The target was a bacterial protein containing a leucine-binding protein domain, and the sequence used may represent just one domain. The site was a largely nonpolar helical surface bordered by short strands and loops.

Target sequence: MVMISPSNTSPSLTSDLKGNPGKDYNPGYYRTAHNDLFQGQAVAEFAYNELGIRKAAAIHDGDPYTDGLATAFSDAFQKLGGEIVVYTAVNKGDTDMSAVLTEVAAGSPEMLFFPIFPPEGNFIAEQIGGIPGLENVTLIAADGLLVDNFMEIPAAKGVYHSGPDLRFGSNKSSTGVDAEAFLAAYQAAYGEAPSAPFWAHSYDATVMLLTAIEKVAVVQGDSLFIDRQALRDELDKTSGFAGIIGTINCDEFGDCGAQRIAIILNESPDDLDKAKNNVVFDFAP

Starting minibinder, 63 residues: GPAPFEGVPSAPRDGSEMIYEADFASLDPSAPPVRFRLRARWERDPDDPDEFDLVITAERLPS

Folding the sequences together gives this model.
Amino acid sequence: MVMISPSNTSPSLTSDLKGNPGKDYNPGYYRTAHNDLFQGQAVAEFAYNELGIRKAAAIHDGDPYTDGLATAFSDAFQKLGGEIVVYTAVNKGDTDMSAVLTEVAAGSPEMLFFPIFPPEGNFIAEQIGGIPGLENVTLIAADGLLVDNFMEIPAAKGVYHSGPDLRFGSNKSSTGVDAEAFLAAYQAAYGEAPSAPFWAHSYDATVMLLTAIEKVAVVQGDSLFIDRQALRDELDKTSGFAGIIGTINCDEFGDCGAQRIAIILNESPDDLDKAKNNVVFDFAP
Amino acid sequence: GPAPFEGVPSAPRDGSEMIYEADFASLDPSAPPVRFRLRARWERDPDDPDEFDLVITAERLPS
């Protein structure tokens, strides 16, 4: 089976970026999203070097994606010389965050990294200001909260978000479509802009798969015959492939993304276009 | 490169459908190419309701 994911960022699905397959890796898996080891490193670099933070807490929600990203940040931050004073989790479905935030407060952190999803992320952001010792903690979320239904709440003001760098410049798909053309067509079709960050990655994944099918599929009667190994072999060779996200190169474990990370600061929950464009840091390996 | 795609933009949401048409070679090398229409849809992953799978279907077009 072949799958090209636009938004699954877990390192376990591809690799540790040191030549070792992830524990959930299988041949035939590809992605145009970044590997979260790069996202974790970007947040650690920003916190330590740009913000001067030395003590951090992290909260995940037990999901492999959120735990993996919290770990990626924690490991990178410690490697830079920082200290992880609390590493803990919420349960999905939790609404009262006072106990977990009190645990966080006991470590006296300068920042909280919470790479989780709505609604738990919303509850964290809304409740943390009421916890003694956490009134001025820097809040950094990840791509799971880089979504309208988090960013629009009043408590999201002042929260940093890591996520894919969406400044695609003049990049153009092999189909001739660039980001501007895509967004115009999206608006025309759906009456709204995309509400989540991986729209270009989804388009590029589609073009990659269709292009590979065109190269390997052969006609048999009224059907196309696609040899699964031939399709995998074709996708494995992906190099220099033109996408909206940039030039797409797949590594031996199916990481095809541009690996460019940006950090935004949400200063305007009432103007999300402005919030999403307020890039304060970028990272590329 | 490939011809411009038609339909709605490929995106992980309900109603997404991108259409691509191309000529494909037969297993018999003496047979002429056959035109197919491919439809690319994002369908919700039954095992993860917040994830979409990219699904391709193909239809032979009249020669």
């Amino acid at each position: 089976m072949v799958m090209i994911s636009p938004s699954n960022t877990s390192p376990s699905l591809t690799s540790d970026l040191k030549g070792n397959p992830g524990k959930d890796y299988n041949p035939g898996y590809y992605r145009t999203a970044h590997n979260d080891l790069f996202q974790g490193q970007a947040v650690a670099e920003f916190a330590y070097n740009e913000l001067g933070i030395r003590k951090a807490a992290a909260i995940h929600d037990g999901d492999p994606y959120t735990d993996g990203l919290a770990t990626a940040f924690s490991d990178a931050f410690q490697k830079l010389g920082g200290e992880i004073v609390v590493y803990t989790a919420v349960n999905k479905g939790d609404t009262d965050m006072s106990a977990v935030l009190t645990e966080v407060a006991a470590g006296s952190p300068e920042m909280l990294f919470f790479p989780i999803f709505p609604p738990e992320g919303n509850f964290i952001a809304e409740q943390i200001g009421g916890i003694p010792g956490l009134e001025n903690v820097t809040l950094i979320a990840a791509d799971g909260l880089l979504v309208d239904n988090f960013m629009e709440i009043p408590a999201a003001k002042g929260v940093y978000h890591s996520g894919p760098d969406l400044r695609f410049g003049s990049n153009k798909s092999s189909t001739g479509v660039d980001a501007e053309a895509f967004l115009a067509a999206y608006q025309a079709a759906y009456g709204e802009a995309p509400s989540a960050p991986f729209w270009a990655h989804s388009y590029d994944a589609t073009v990659m798969l269709l292009t590979a099918i065109e190269k390997v599929a052969v006609v048999q009667g009224d059907s196309l015959f696609i040899d699964r190994q031939a399709l995998r072999d074709e996708l494995d060779k992906t190099s220099g492939f033109a996408g909206i996200i940039g030039t797409i190169n797949c590594d031996e474990f199916g990481d095809c993304g541009a690996q460019r990370i940006a950090i935004i600061l949400n200063e305007s929950p009432d103007d999300l276009d402005k919030a999403k464009n307020n890039v304060v840091f970028d990272f590329a390996p | 490169g490939p011809a411009p795609f038609e339909g709605v933009p490929s995106a992980p949401r309900d109603g997404s459908e991108m259409i691509y048409e191309a000529d494909f070679a037969s297993l018999d090398p003496s047979a002429p190419p056959v035109r197919f229409r491919l439809r690319a849809r994002w369908e919700r992953d039954p095992d993860d309701p917040d994830e979409f799978d990219l699904v391709i279907t193909a239809e032979r077009l009249p020669s």

The binder laid its strands over target residues including Thr206, Leu210, Ile213 and Leu224, while a long loop reached toward the target's Tyr186 and Tyr190. All structures and binding outcomes described here were computed rather than measured.

## Mutant 1: positions 16 and 18

According to the model, Ser16→Asp with Met18→Gln likely weakened binding greatly. Asp16 gained a hydrogen bond to target Tyr190, but polar Gln18 only grazed target Tyr203 and Thr206, where methionine had packed. Binder Pro9 and Ser10 also lost contacts. Neither edit was tested alone, and the starting sequence remained the working design.

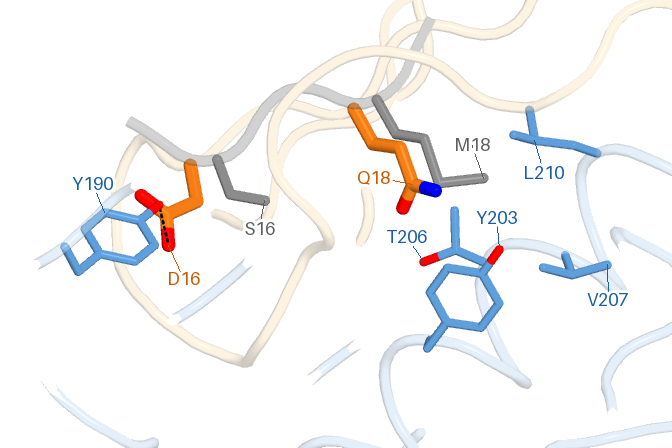
Ser16→Asp and Met18→Gln, with old side chains gray, new ones orange, and target residues, including Tyr190, Tyr203 and Thr206, blue. Only one of the repeated predictions is pictured each time, with dashes for its possible hydrogen bonds; the text goes by what most predictions agree on, which may be fewer bonds.

## Mutant 2: position 8

For Val8→Ala, the predicted change in binding was negligible. The smaller loop residue kept its contact with target Tyr190 and lost the one with Ala189, which apparently mattered little. Valine was retained.

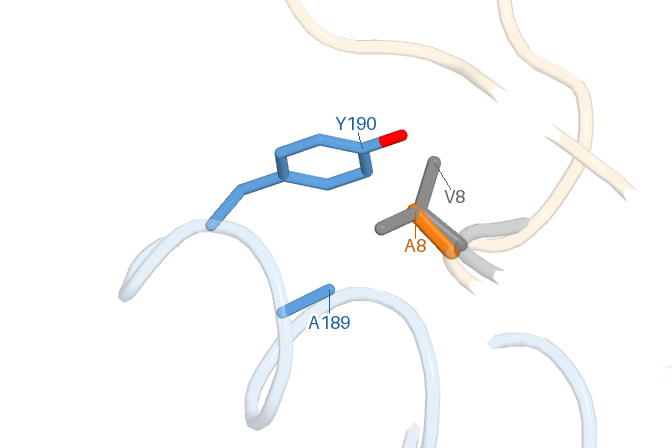
Val8→Ala beside target Ala189 and Tyr190.

## Mutant 3: positions 5 and 26

With Phe5→Tyr and Ser26→Arg, predicted affinity rose, and this mutant became the working design. On the first strand, Tyr5 still met target Thr175 but left Val207 and Leu210. Binder Val8 exchanged target Ala189 for Phe182, Ala185 and Tyr186, taking over the first two from binder Pro9. Loop residue 26 only brushed target Val219, before and after. Repacking around Val8 may have helped, but neither edit could be credited separately.

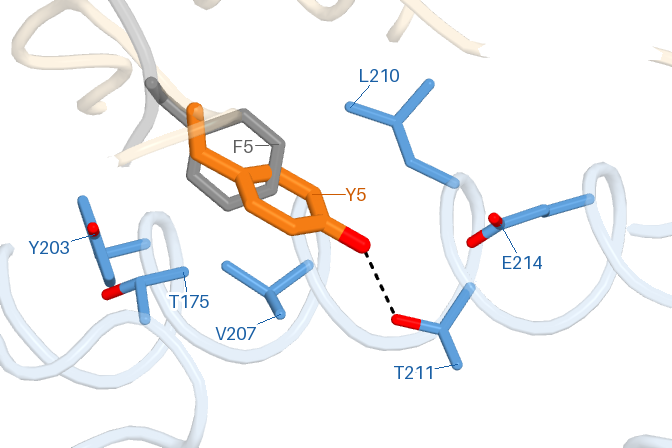
Phe5→Tyr with nearby target residues, including Thr175, Val207 and Leu210.

## Mutant 4: position 25

The model suggested that Ala25→Phe had essentially no effect on binding, and it was not kept. Both loop residues formed a backbone-to-backbone hydrogen bond with target Val219, an interaction that does not involve the side chain.

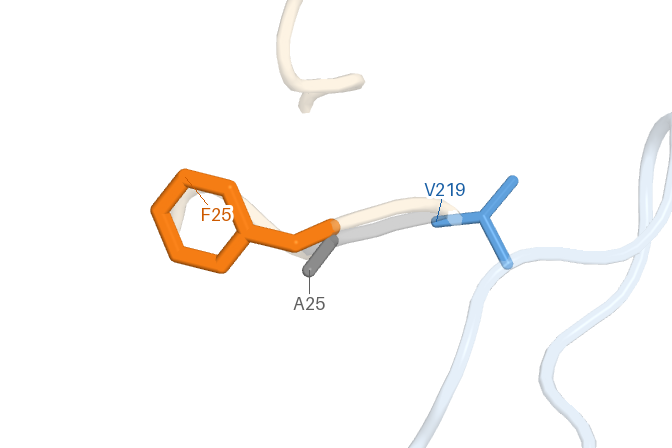
Ala25→Phe beside target Val219.

## Mutant 5: position 13

For Arg13→Val, the computed change in binding was a decrease. From the long loop, arginine had hydrogen-bonded to target Tyr186, rested against Tyr190 and formed a salt bridge with Glu192. Valine made no lasting contact, probably because it lacked both reach and charge. Arginine stayed.

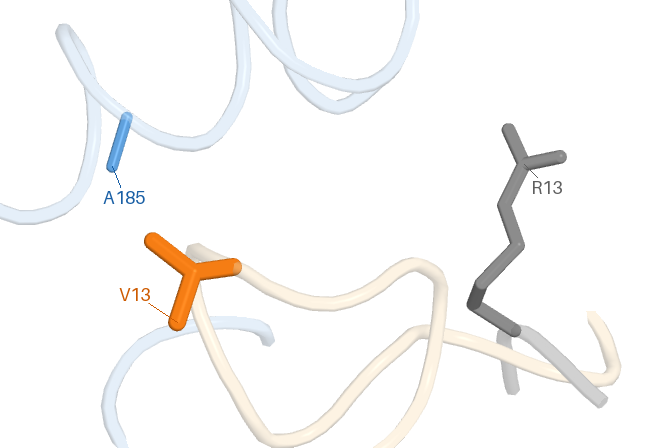
Arg13→Val near target Ala185, with the old binder superimposed on the new pose.

## Mutant 6: position 4

Predicted affinity for the Pro4→Arg mutant went up, and the edit joined the working design. Neither residue at this first-strand position touched the target consistently, and binder Ile56 lost its contact with target Ile213. The contacts did not explain the gain.

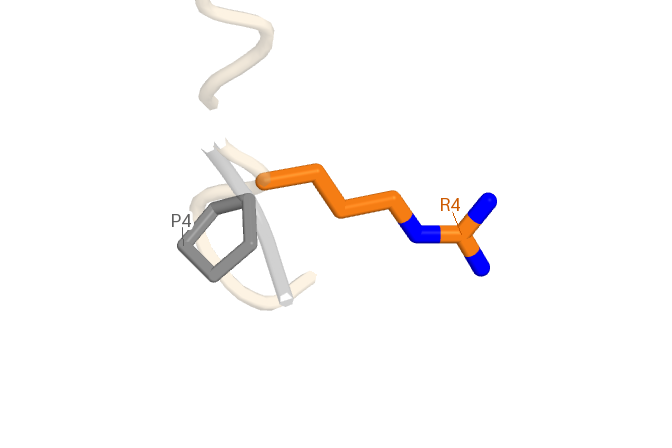
Pro4→Arg, with no target residue close enough to be drawn.

## Mutant 7: position 36

By the model's account, Phe36→Met likely left binding unchanged. The third-strand ring had covered target Val219, Asp222, Ser223 and Leu224, whereas methionine reached only Val219. New contacts, including binder Leu38 with target Leu224, may have compensated. The edit was not adopted.

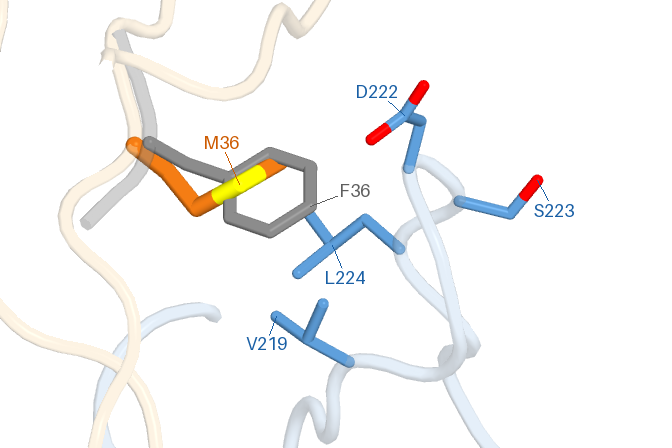
Phe36→Met beside target Val219, Asp222, Ser223 and Leu224.

## Mutant 8: positions 11 and 38

Ala11→Asn with Leu38→Val brought a predicted decrease in binding and was set aside. Asn11 kept the loop's backbone hydrogen bond to target Ser202 and added contact with Pro6, while third-strand Val38 still met target Leu210. Binder Trp42 lost target Ala205, but the contacts offered no clear cause.

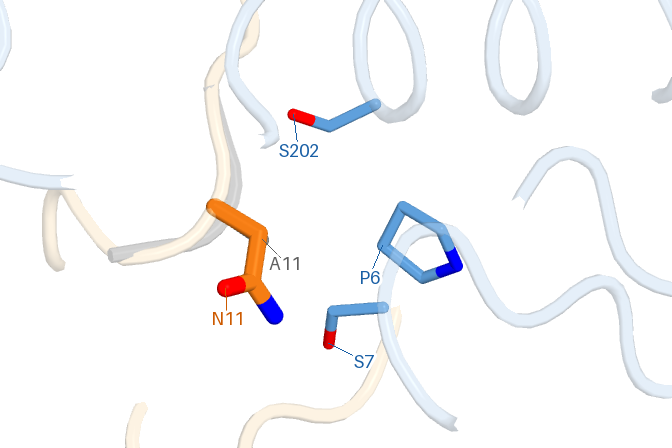
Ala11→Asn beside target Pro6, Ser7 and Ser202.

## Mutant 9: positions 8 and 11

With Val8→Pro and Ala11→Gly, predicted affinity fell sharply, so neither was kept. Pro8 touched only target Ala189, abandoning valine's contacts with Phe182, Ala185, Tyr186 and Tyr190. Gly11 lost the backbone hydrogen bond to target Ser202. Proline restricts a backbone and glycine loosens it, so together they may have reshaped the loop.

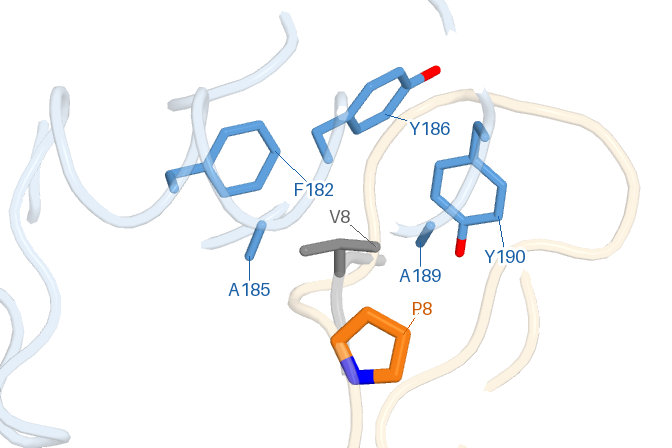
Val8→Pro among target Phe182, Ala185, Tyr186, Ala189 and Tyr190.

## Mutant 10: position 56

In the model, Ile56→Val made no appreciable difference to binding. This fourth-strand position switched from target Leu209 to Leu210 and Ile213, apparently an even exchange of nonpolar contacts. The working design kept isoleucine.

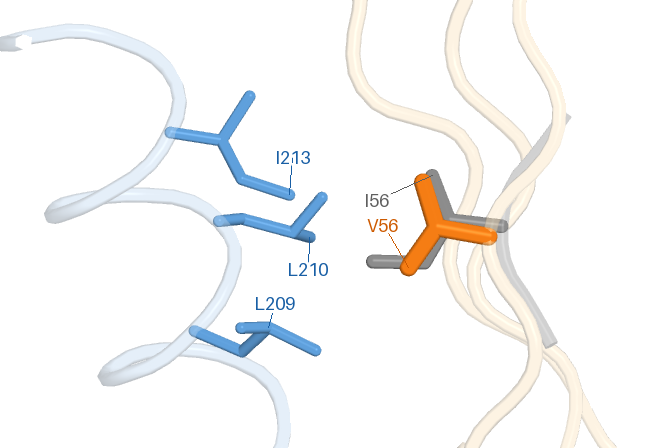
Ile56→Val beside target Leu209, Leu210 and Ile213.

## Mutant 11: positions 38 and 58

The computed effect of Leu38→Asn with Ala58→Met was weaker binding. Fourth-strand Met58 added target Ile213 and Ile226 to alanine's contact with Leu224, but Asn38 lost leucine's packing against target Leu210. Placing an amide on this nonpolar face may have cost more than methionine supplied, although the edits were not separated. Both were dropped.

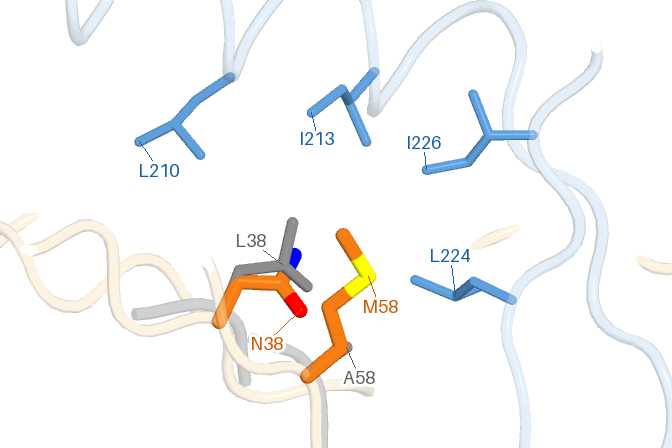
Leu38→Asn and Ala58→Met with target Leu210, Ile213, Leu224 and Ile226.

## Mutant 12: position 36

Predicted affinity for the Phe36→Tyr mutant stayed about the same. Tyrosine retained target Val219 and Leu224 but gave up Asp222 and Ser223, suggesting that the ring's contacts with these polar residues were dispensable. Phenylalanine remained.

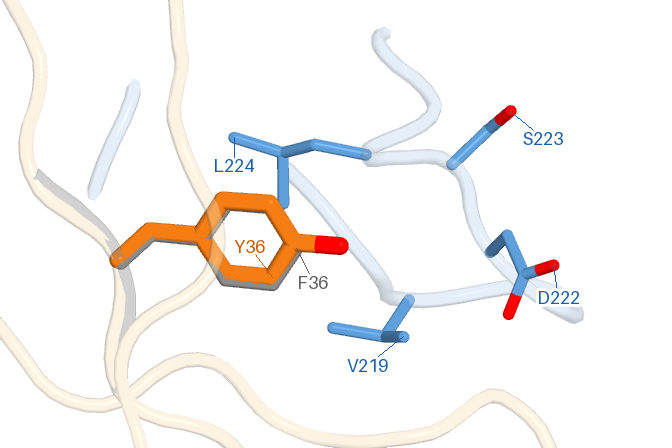
Phe36→Tyr beside target Val219, Asp222, Ser223 and Leu224.

## Mutant 13: positions 13 and 42

The model indicated that Arg13→Asn with Trp42→Leu likely diminished binding severely. Asn13 contacted target Tyr186 and Tyr190 but could not form the salt bridge to Glu192. On the third strand, tryptophan had lain against target Pro6, Ser202 and Ala205 and hydrogen-bonded to Thr206; the smaller leucine scarcely reached Ser202. Both losses plausibly contributed, and the pair was discarded.

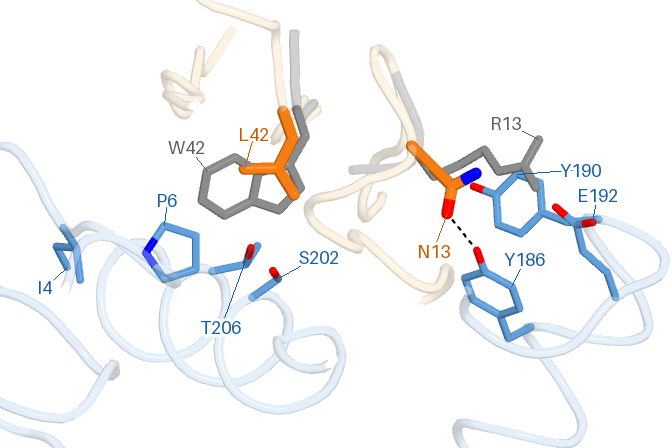
Arg13→Asn and Trp42→Leu with target residues including Pro6, Tyr186, Glu192, Ser202 and Thr206.

## Mutant 14: positions 24 and 25

For Phe24→Lys with Ala25→Ser, the predicted change in binding was a large decrease. The second-strand ring had packed against target Ile213, Glu214, Ala217 and Leu224. Lysine instead touched Val219 and hydrogen-bonded to the target backbone at Glu214 and Ala217. Ser25 lost the backbone bond to Val219, and binder Phe36 lost much of its packing. The new polar bonds apparently could not compensate, and neither edit was kept.

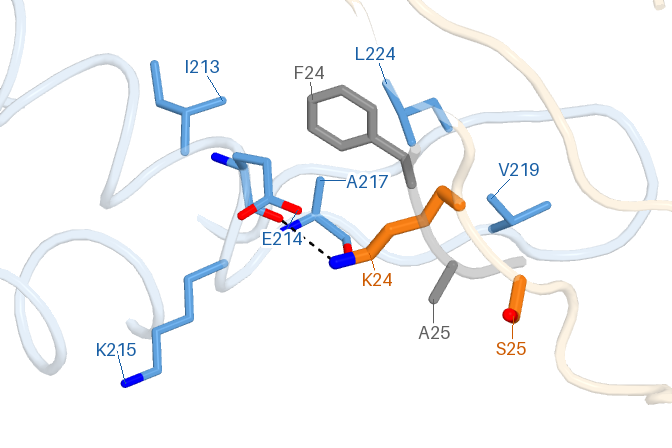
Phe24→Lys and Ala25→Ser with target residues including Ile213, Glu214, Ala217 and Val219.

## Mutant 15: positions 24 and 36

With Phe24→His and Phe36→Tyr, predicted affinity went down, leaving the working design unchanged. His24 kept target Glu214 and Leu224 but lost Ile213 and Ala217. Tyr36 made the same contacts as when tested alone, where it was neutral, so the smaller, more polar histidine was the likelier cause.

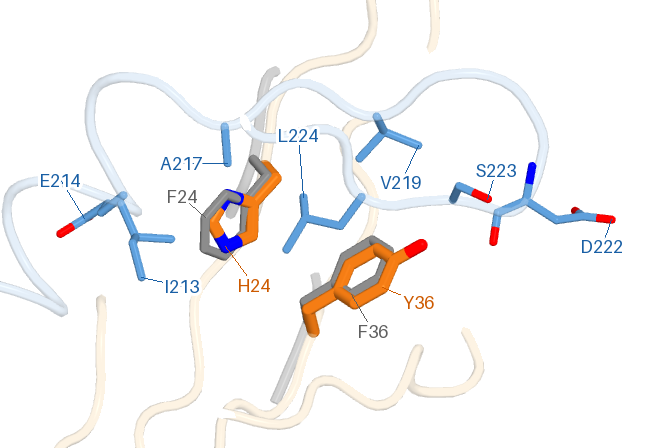
Phe24→His and Phe36→Tyr with target residues including Ile213, Ala217, Val219 and Leu224.

## Mutant 16: positions 18 and 60

As modelled, Met18→Trp with Arg60→Asn likely reduced binding greatly. Second-strand Trp18 kept target Thr206, Val207 and Leu210 but exchanged Tyr203 for Thr175. On the fourth strand, Asn60 lost arginine's salt bridge to target Asp222 and its hydrogen bond to the Gly221 backbone. Added bulk, lost charge or both could have been responsible, and the pair was rejected.

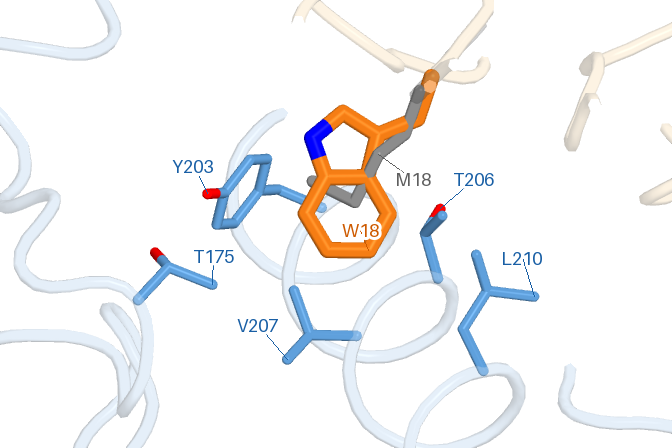
Met18→Trp among target Thr175, Tyr203, Thr206, Val207 and Leu210.

## Mutant 17: positions 40 and 51

Ala40→Arg with Glu51→Tyr gave a large predicted loss of binding and was not adopted. Third-strand Ala40 had sat against target Leu210, while loop residue Glu51 had only skimmed target Asn8. The mutant could not be placed reliably on the target, so its contacts were unknown. A long, charged side chain may not have fitted at position 40, but this remained conjecture.

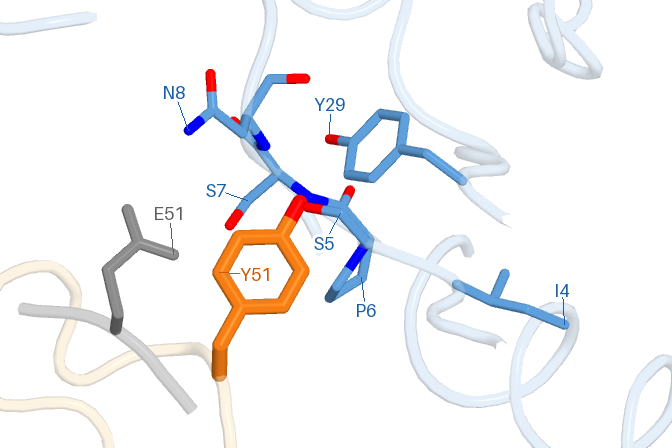
Glu51→Tyr near target residues including Pro6, Asn8 and Tyr29, with the mutant superimposed on the earlier design's pose.

## The resulting design

The best design overall was mutant 6, carrying Pro4→Arg, Phe5→Tyr and Ser26→Arg. Its predicted binding was far better than that of the starting sequence, and its interface was modelled with confidence.

Final sequence: GPARYEGVPSAPRDGSEMIYEADFARLDPSAPPVRFRLRARWERDPDDPDEFDLVITAERLPS

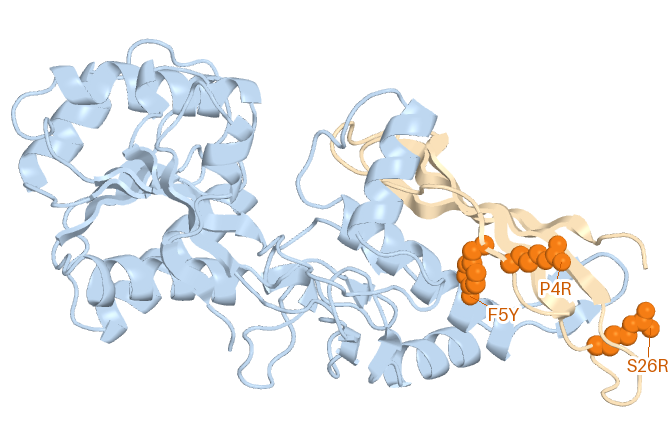
The final complex, with the target pale blue, the binder pale orange and side chains that differ from the start as orange spheres.

The predictions favored a largely nonpolar binder face against the target's helical surface: Met18 over target Tyr203 and Leu210, Phe24 against Ile213 and Ala217, Leu38 and a small Ala40 on Leu210, and Trp42 beside Ser202 and Ala205. Evidence was clearest for a hydrophobic ring at position 24, since the other preferences rested on paired edits that were never separated.

Around this face, they favored arginines that reached target carboxylates: Arg13 to Glu192 and, less certainly, Arg60 to Asp222. Binder positions 11 and 25 supplied backbone hydrogen bonds. Arg4 and the pairing of Tyr5 with Arg26 were also preferred, though none gained a direct contact.

Individually, alanine at binder position 8, phenylalanine at 25, methionine or tyrosine at 36, and valine at 56 were tolerated without benefit. The predictions favored avoiding polar or much bulkier replacements in the nonpolar face, a smaller residue for Trp42, loss of the salt bridges, and proline at 8 combined with glycine at 11.